# Fitting a minibinder to yeast Hit1

How does a small protein cover an oily surface that is studded with charges? This site on protein HIT1 of Saccharomyces cerevisiae is mostly helical, with leucines and aromatic rings lying among lysines, arginines and acidic residues. A binder must shield the nonpolar parts from water without leaving polar groups stranded.

The target sequence is: MVSSAVKCGICRGVDGKYKCPKCGVRYCSLKCYKDAAKHVHKESEQPRAGTEANVEVVNNDKIINSSLAMNKTLKTKAFDDIYQNSAELQELLKYNTVKFHLAKVYRILSSTVNDGSSGKMNSDLQKELAVNYLNTLRYGGIHYNEAIEEFCQILLDKLNAVKK

The starting binder, 82 residues long, is: MKSEREEILQAILGYLSKIEISEEQFKRNEALYEFYISRLEGLTLEEFDEELKKFARKRGIKAPEKPTRFSQLEFLFNYYDQ

The predicted pose of the binder on its target:
């Protein structure tokens, strides 16, 4: 039975039709969900997949573009060389599941959280969230994707061979 | 030196041009992924494989080749990519 008359556990004024993926508290809106004074939970490792995936947030394209463009220029040539010389990578990047998961990682990396944090701090947080998402695909049981694991293994082997 | 995690993230950024996916396609696949994960919270891979075989048979198409997470999800994404 879905909840009947379960009130928002934060404001208690309306029905809590949403559920926090980290602590399970019912909430009625993003305002209540983000209320740091009333919505307190421990950092736990029990969230389901996509815990950090709700970051379709903020149009800070200018900050993202400048940082990504510089890194993209320096890295794209090396990665393109690896791609052109790896039939395995070329095949893996054709799969829609691989494209989807890599695009998701990119969206996590490129999203800017409206926390008032500095760009460097957001960048480190976004890297941590993106790595956590990748780990759920590599070691996360129900989210395991053998093509993503193969992509990561092939990529790292090729990168190590280039760097020597 | 760069960590393994940072190298993987930099590679993903470098392959953006090769992972072309429209916003509409991304949102559709995101919904399909949530559906797929929800089914696997209650079913084994083999049980969901039977559901996909029924689905494919009704539509006269080829079912997923293997009862793996990759093959089942790829089947769903490919079917709805059209």
């Amino acid at each position: 039975m879905v909840s009947s008359a379960v009130k928002c556990g934060i404001c208690r004024g309306v029905d809590g039709k949403y559920k926090c993926p980290k602590c399970g508290v019912r909430y009625c809106s993003l305002k209540c969900y983000k209320d740091a004074a009333k919505h307190v939970h421990k950092e736990s490792e029990q969230p389901r997949a996509g815990t950090e995936a709700n970051v379709e947030v903020v149009n800070n394209d200018k900050i993202i573009n400048s940082s990504l463009a510089m890194n993209k220029t320096l890295k794209t040539k090396a990665f393109d060389d690896i791609y052109q010389n790896s039939a395995e990578l070329q095949e893996l990047l054709k799969y829609n599941t691989v494209k989807f998961h890599l695009a998701k990682v990119y969206r996590i990396l490129s999203s800017t959280v409206n926390d008032g944090s500095s760009g460097k701090m957001n960048s480190d947080l976004q890297k941590e969230l993106a790595v956590n998402y990748l780990n759920t695909l590599r070691y996360g049981g129900i989210h395991y994707n053998e093509a993503i694991e193969e992509f990561c293994q092939i990529l790292l082997d090729k990168l190590n061979a280039v760097k020597k | 030196m760069k960590s393994e995690r940072e190298e993987i993230l930099q590679a993903i950024l470098g392959y953006l041009s090769k992972i072309e996916i429209s916003e509409e396609q991304f949102k559709r696949n995101e919904a399909l992924y949530e559906f797929y994960i929800s089914r696997l919270e209650g079913l084994t891979l083999e049980e969901f494989d039977e559901e996909l075989k029924k689905f494919a048979r009704k539509r006269g198409i080829k079912a997923p080749e293997k009862p793996t997470r990759f093959s089942q999800l790829e089947f769903l994404f490919n079917y709805y990519d059209q």

All structures and effects here come from comparing computed models, and none is measured. Each round makes substitutions in the baseline, the best binder so far.

## Round 1

What happens with Asn29 to Leu and Tyr33 to Asn in the binder's helix 2, plus Arg69 to Ile in helix 4?

Predicted binding is weaker, so the baseline stays. Positions 29 and 33 still touch target Phe100, but the short Asn33 loses target His101 and His143. Ile69 cannot make arginine's hydrogen bonds to the target backbone at Gly141 and Ile142. Either change could contribute.

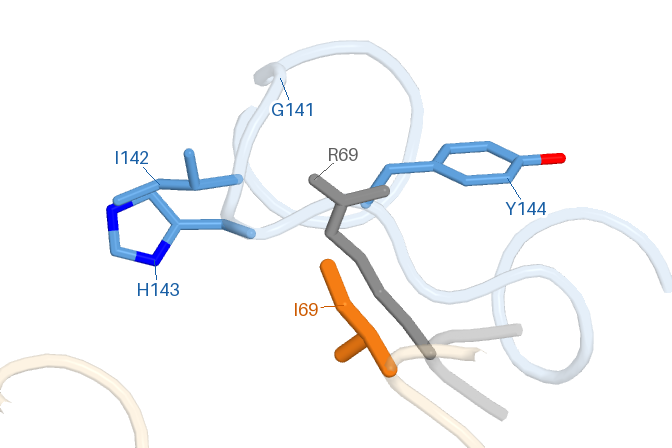
Arg69 to Ile beside target Gly141 to Tyr144, with the old side chain gray, the new one orange and target residues blue. Here and below, any dashes link polar atoms that lie close in one sampled model; the text counts only contacts that most of the models share.

## Round 2

How does the binder take Ile8 to Met and Gln10 to Lys in helix 1, with Gln25 to Thr in helix 2?

The result is a slight predicted loss, and the set is dropped. Met8 keeps target Cys152 and Leu156, while Lys10 trades target Phe79 for Leu74 and Thr25 finds no lasting partner. The binder shifts, and its Tyr15 loses a hydrogen bond to the Phe79 backbone, so a looser fit there may be responsible.

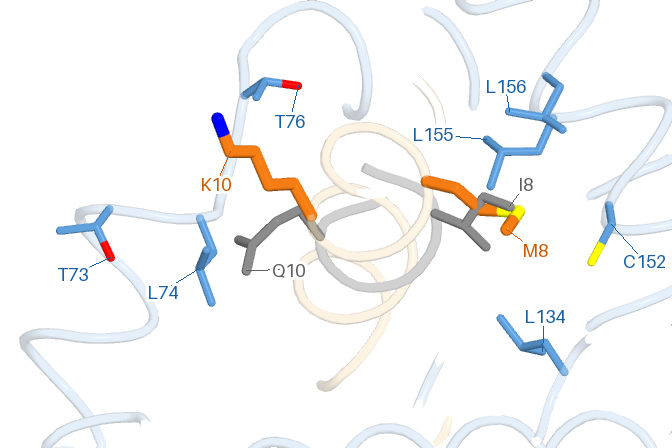
Ile8 to Met and Gln10 to Lys, with target Leu74, Cys152 and Leu156.

## Round 3

What about Lys2 to Glu in helix 1, with Arg69 to Phe and Glu74 to Ile in helix 4?

Predicted binding barely moves, and nothing is kept. Glu2 removes a positive charge near target Lys75. Phe69 lies against the same target loop as arginine, without its hydrogen bonds, and Ile74 gives up those to target Asn96 and Thr97. Relieved repulsion may offset the lost bonds, or they may count for little.

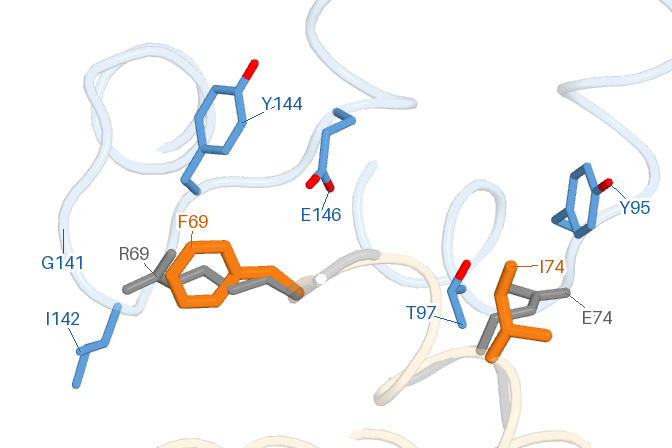
Arg69 to Phe and Glu74 to Ile near target Tyr95, Thr97 and Ile142, with the old binder overlaid on the new pose.

## Round 4

Do Gln10 to Glu, Tyr15 to Phe and Glu74 to Gln, all modest changes in shape, make a difference?

They leave predicted binding slightly weaker and are discarded. In helix 1, Glu10 only grazes target Phe79. Phe15 stays among the target's nonpolar residues but lacks the hydroxyl that bonds to the Phe79 backbone. Gln74 holds target Thr97 and releases Asn96. These small costs cannot be separated.

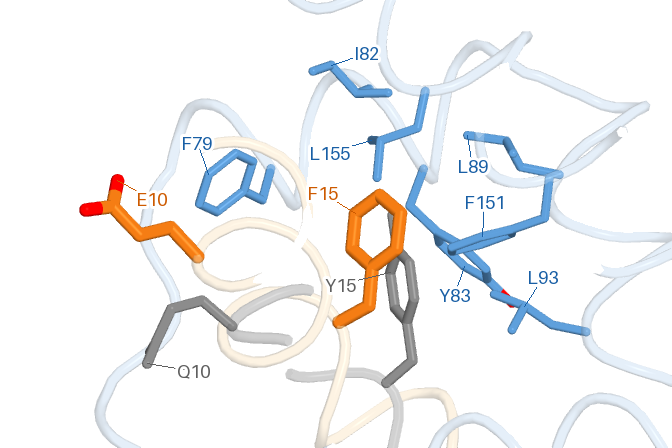
Tyr15 to Phe and Gln10 to Glu, with target Phe79, Tyr83 and Phe151.

## Round 5

What follows from Leu9 to Tyr and Lys18 to Tyr in helix 1, and Leu73 to Gln in helix 4?

The prediction is about level, so the baseline holds. Tyr9 keeps most of leucine's partners. Tyr18 replaces a salt bridge to target Asp80 with hydrogen bonds to Asp80 and Lys75. Gln73 exchanges packing against target Thr97 for hydrogen bonds to Thr97, His101 and Asn145. Together these look like even trades.

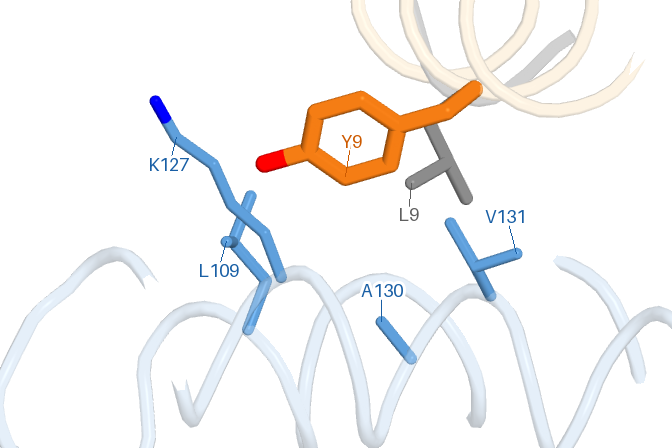
Leu9 to Tyr near target Leu109, Lys127 and Val131, with the old binder overlaid on the new pose.

## Round 6

What does Gln10 to Arg do alone?

Predicted binding is essentially unchanged, and glutamine stays. Arg10 still touches target Phe79 and adds Lys75, but that brings two positive charges together. The extra packing and the repulsion may cancel.

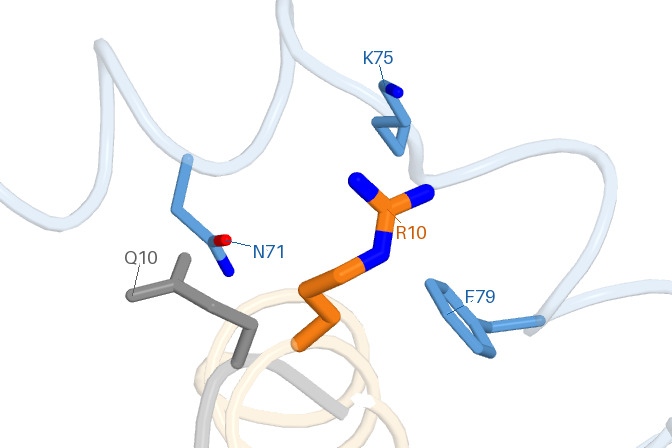
Gln10 to Arg beside target Asn71, Lys75 and Phe79.

## Round 7

How do Lys2 to Leu and Tyr15 to Trp fare alongside Lys27 to Arg in helix 2?

There is no clear predicted gain or loss, and none is retained. Trp15 preserves the hydrogen bond to the backbone of target Phe79 and spreads onto Ile82, Leu89 and Leu155. Leu2 and Arg27 hardly engage the target. The pocket seems to accept a larger ring that still donates a hydrogen bond.

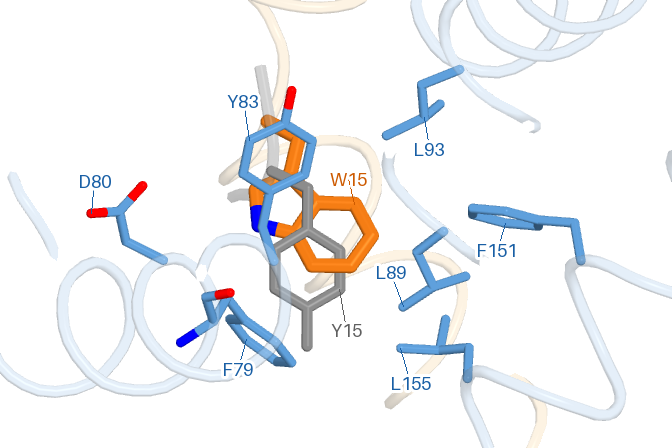
Tyr15 to Trp among target Phe79, Tyr83, Leu89 and Phe151.

## Round 8

What if helix 1 takes Ile8 to Glu, Gln10 to Leu and Tyr15 to Glu?

This gives a predicted loss, and the baseline stands. The binder sits differently: Glu8 leaves target Cys152 and Leu156 for a salt bridge with Lys164, Glu15 leaves the aromatic pocket, and Leu10 moves over to target Val131 and its neighbours. Burying carboxylates is costly, which plausibly drives the rearrangement.

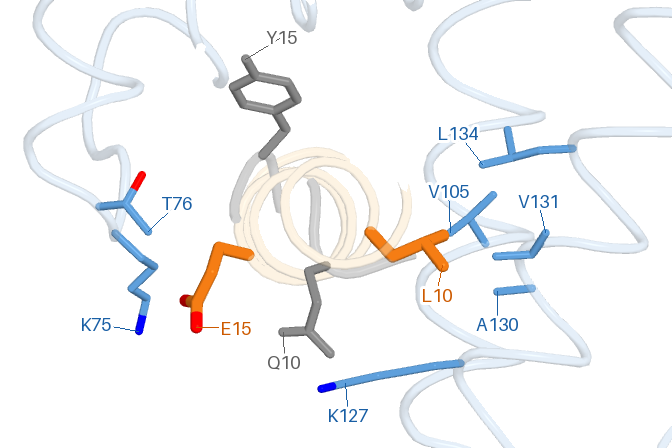
Tyr15 to Glu and Gln10 to Leu near target Lys75, Thr76 and Val131, with the old binder overlaid on the new pose.

## Round 9

Where does the combination of Gln10 to Leu, Tyr33 to His and Leu73 to Gln lead?

It brings a slight predicted gain and becomes the baseline. With the binder shifted, Leu10 touches target Leu68 and Asn71 as well as Phe79. His33 keeps target Phe100 and His101 but loses His143, while Gln73 hydrogen-bonds to target Thr97 and His101. The new packing and bonds may outweigh what is lost, though no substitution is isolated.

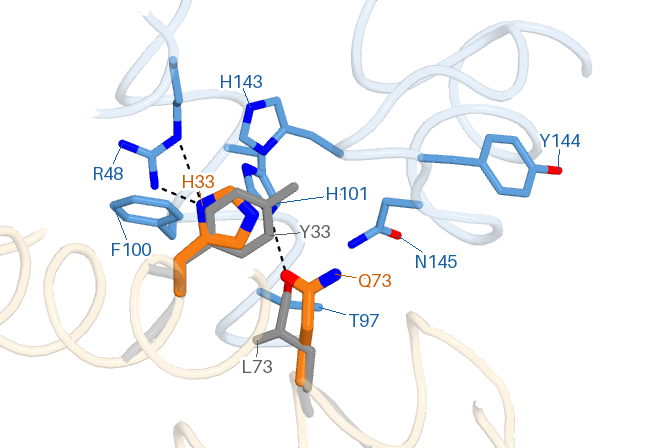
Tyr33 to His and Leu73 to Gln near target Thr97, Phe100 and His101, with the old binder overlaid on the new pose.

## Round 10

Does reversing a charge in helix 2, Glu41 to Arg, matter?

Predicted binding is stronger, and Arg41 joins the baseline. The glutamate has no consistent partner, whereas the longer arginine reaches Ile142 in a target loop. Its hydrocarbon stem can pack while its charged tip stays in water, so reach may explain the gain, though the charge itself could also contribute.

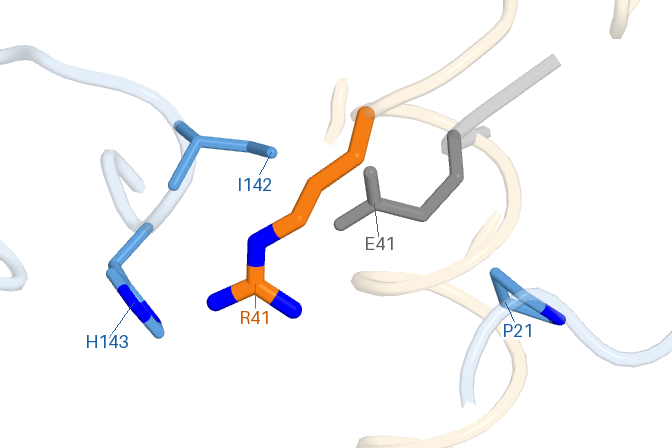
Glu41 to Arg with target Pro21, Ile142 and His143.

## Round 11

What comes of Leu16 to Arg, Phe35 to Tyr and Lys58 to Glu, in helices 1, 2 and 3 respectively?

A predicted gain carries all three forward. Arg16 lies against target Tyr106 as leucine does, and adds a hydrogen bond to it. Tyr35 loses a contact with target Tyr27, and position 58 stays clear of the target. Arg16 is thus a likely but unproven contributor. Elsewhere, binder Lys18 pairs with target Asp80, and binder Arg41 lets go of Ile142.

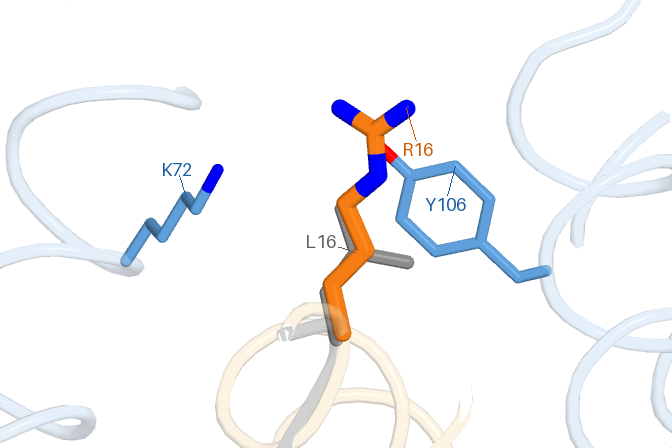
Leu16 to Arg beside target Lys72 and Tyr106.

## Round 12

How does a charge reversal in helix 1, Arg5 to Glu, turn out?

Predicted binding stays about the same, so arginine remains. Both side chains rest against target Val131, suggesting that this contact uses the carbon stem regardless of the charge at its end.

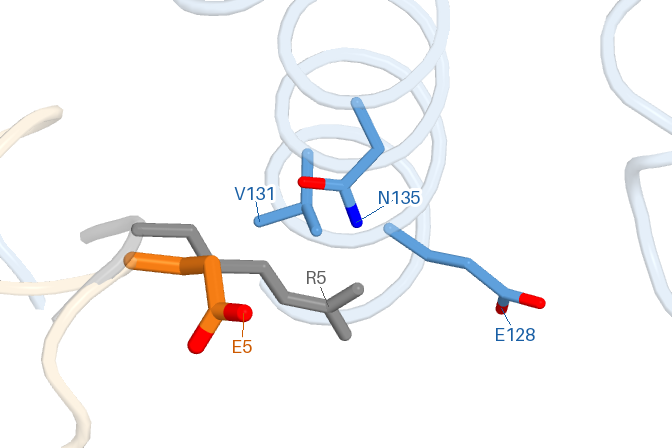
Arg5 to Glu near target Glu128, Val131 and Asn135.

## Round 13

What is the effect of Phe70 to Arg in helix 4?

The prediction shows little change, and phenylalanine stays. Arg70 keeps target Glu146 and Ala147, loses Tyr95 and forms a salt bridge with Glu150. Salt bridges to target Lys163 and Arg107 disappear elsewhere, so the exchanges may balance.

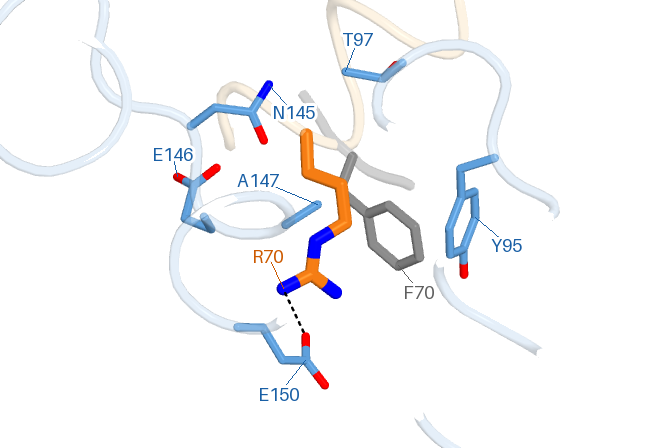
Phe70 to Arg with target Tyr95, Glu146 and Glu150.

## Round 14

What do Glu7 to Met and Ile12 to Trp in helix 1 do together with Asn29 to Leu?

Predicted binding is comparable, and the baseline is unchanged. Met7 forfeits salt bridges to target Lys75 and Lys163. Trp12 keeps target Leu102 but swaps Val105 and Tyr106 for Leu134, Phe151 and Cys152. Position 29 stays on target Phe100. The large ring appears to fit, perhaps compensating for the lost charge pairs.

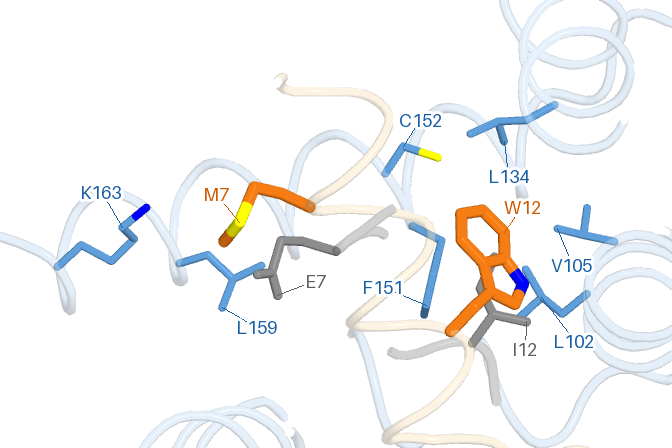
Ile12 to Trp and Glu7 to Met, with target Leu102, Phe151 and Lys163.

## Round 15

Does Thr68 to Asn, in the loop before helix 4, change anything?

It is neutral for predicted binding and is not adopted. Both small polar residues touch target Glu146, and the site seems indifferent between them.

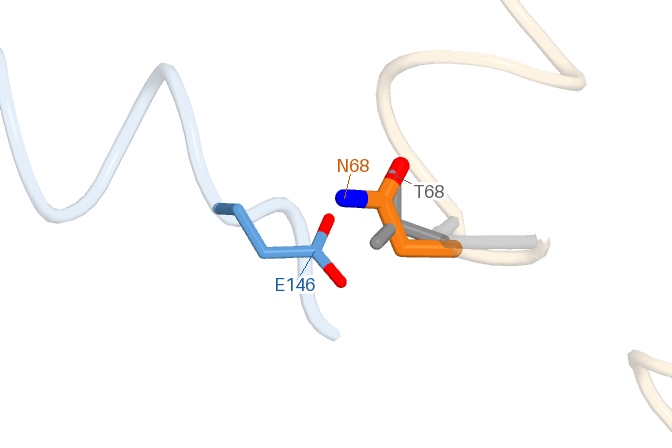
Thr68 to Asn beside target Glu146, with the old binder overlaid on the new pose.

## Round 16

What about Lys53 to Leu in helix 3?

Predicted binding holds steady, and lysine stays. Neither residue makes lasting contact with the target, so the added nonpolar surface presumably has nothing there to cover.

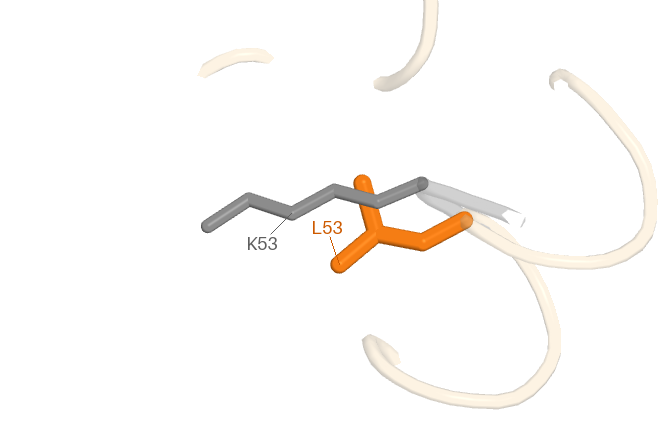
Lys53 to Leu, with no target residue near enough to draw.

## Round 17

How does the binder respond to Gly14 to Ile in helix 1, Lys27 to Arg in helix 2 and Lys54 to Glu in helix 3?

Predicted binding is stronger, and this becomes the baseline. Where glycine offers no side chain, Ile14 reaches target Lys72, Thr76 and Phe79. Arg27 sits near the like charge of target Arg107, and Glu54 has no partner. Filling the space at position 14 is the likeliest explanation, although that substitution is not tested alone.

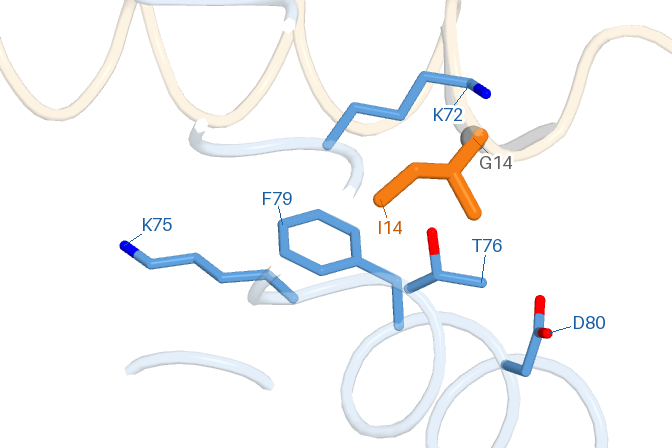
Gly14 to Ile against target Lys72, Thr76 and Phe79.

## Round 18

What does Glu6 to Tyr do near the start of helix 1?

It causes a predicted loss, so glutamate stays. Glu6 both lies against target Lys127 and forms a salt bridge with it, whereas Tyr6 merely brushes target Leu68. That bridge also vanishes in some neutral rounds, so it may be only part of the explanation. Binder Leu13 loses target Ile64 as well.

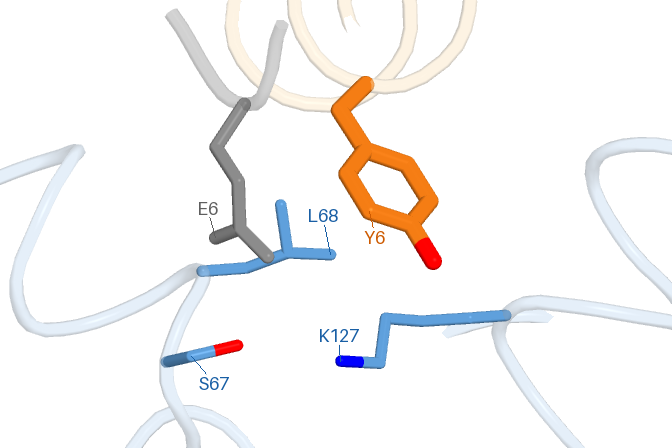
Glu6 to Tyr with target Ser67, Leu68 and Lys127.

## Round 19

How does Leu13 to Trp fare in the middle of helix 1?

Predicted binding is much the same, and leucine is retained. Trp13 keeps all of leucine's partners, adds target Ser110 and hydrogen-bonds to target Asn65. However, binder residues 6, 9 and 10 each lose an interaction, which may offset the wider reach.

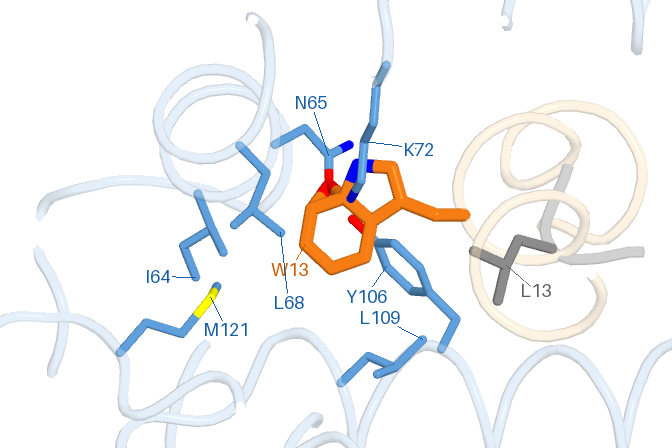
Leu13 to Trp among target Ile64, Asn65, Leu68 and Tyr106.

## What this target wants

The best design is the baseline from round 17, with far stronger predicted binding than the start and a confidently modelled interface. It carries Leu10, Ile14, Arg16, Arg27, His33, Tyr35, Arg41, Glu54, Glu58 and Gln73.

Its sequence is: MKSEREEILLAILIYRSKIEISEEQFRRNEALHEYYISRLRGLTLEEFDEELKEFARERGIKAPEKPTRFSQQEFLFNYYDQ

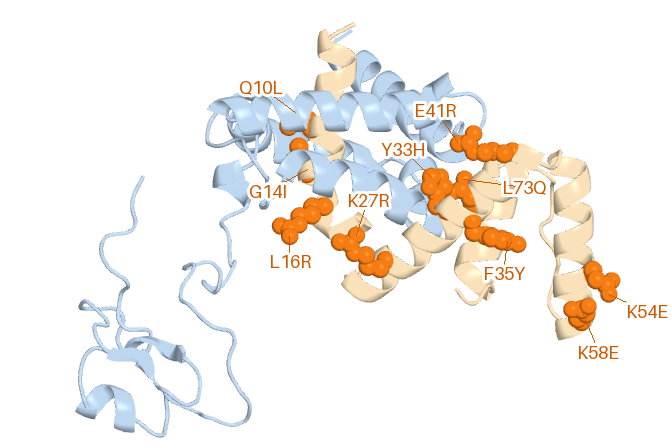
The final complex, with the target pale blue, the binder pale orange and side chains that differ from the start as orange spheres.

The predictions favor a continuous nonpolar face on the binder's helix 1. Ile8, Leu9, Ile12 and Leu13 cover the target's hydrophobic surface, while Leu10, Ala11 and Ile14 gather around target Phe79. Position 15 appears to suit an aromatic hydrogen-bond donor, either tyrosine or tryptophan. Beside this face, the favored design pairs Glu6 with target Lys127 and Arg16 with target Tyr106.

A second patch centres on target Phe100, which binder Phe26, His33 and Phe77 cover with their rings. Around it, binder Glu23 and Glu30 meet target Arg107 and Lys104, and the polar Gln73, Glu74 and Asn78 bond to target His101, Thr97 and Asn96. Arginine is favored over glutamate at binder position 41, although its contact with target Ile142 does not persist.

The predictions argue against tyrosine at position 6 and, from combined substitutions, against acids at positions 8 and 15 or shortening positions 33 and 69 together. Larger rings at the already packed positions 9, 12, 13 and 15 bring no evident benefit. The predicted gains mostly accompany side chains that reach uncovered target surface or add a hydrogen bond while the nonpolar face stays intact.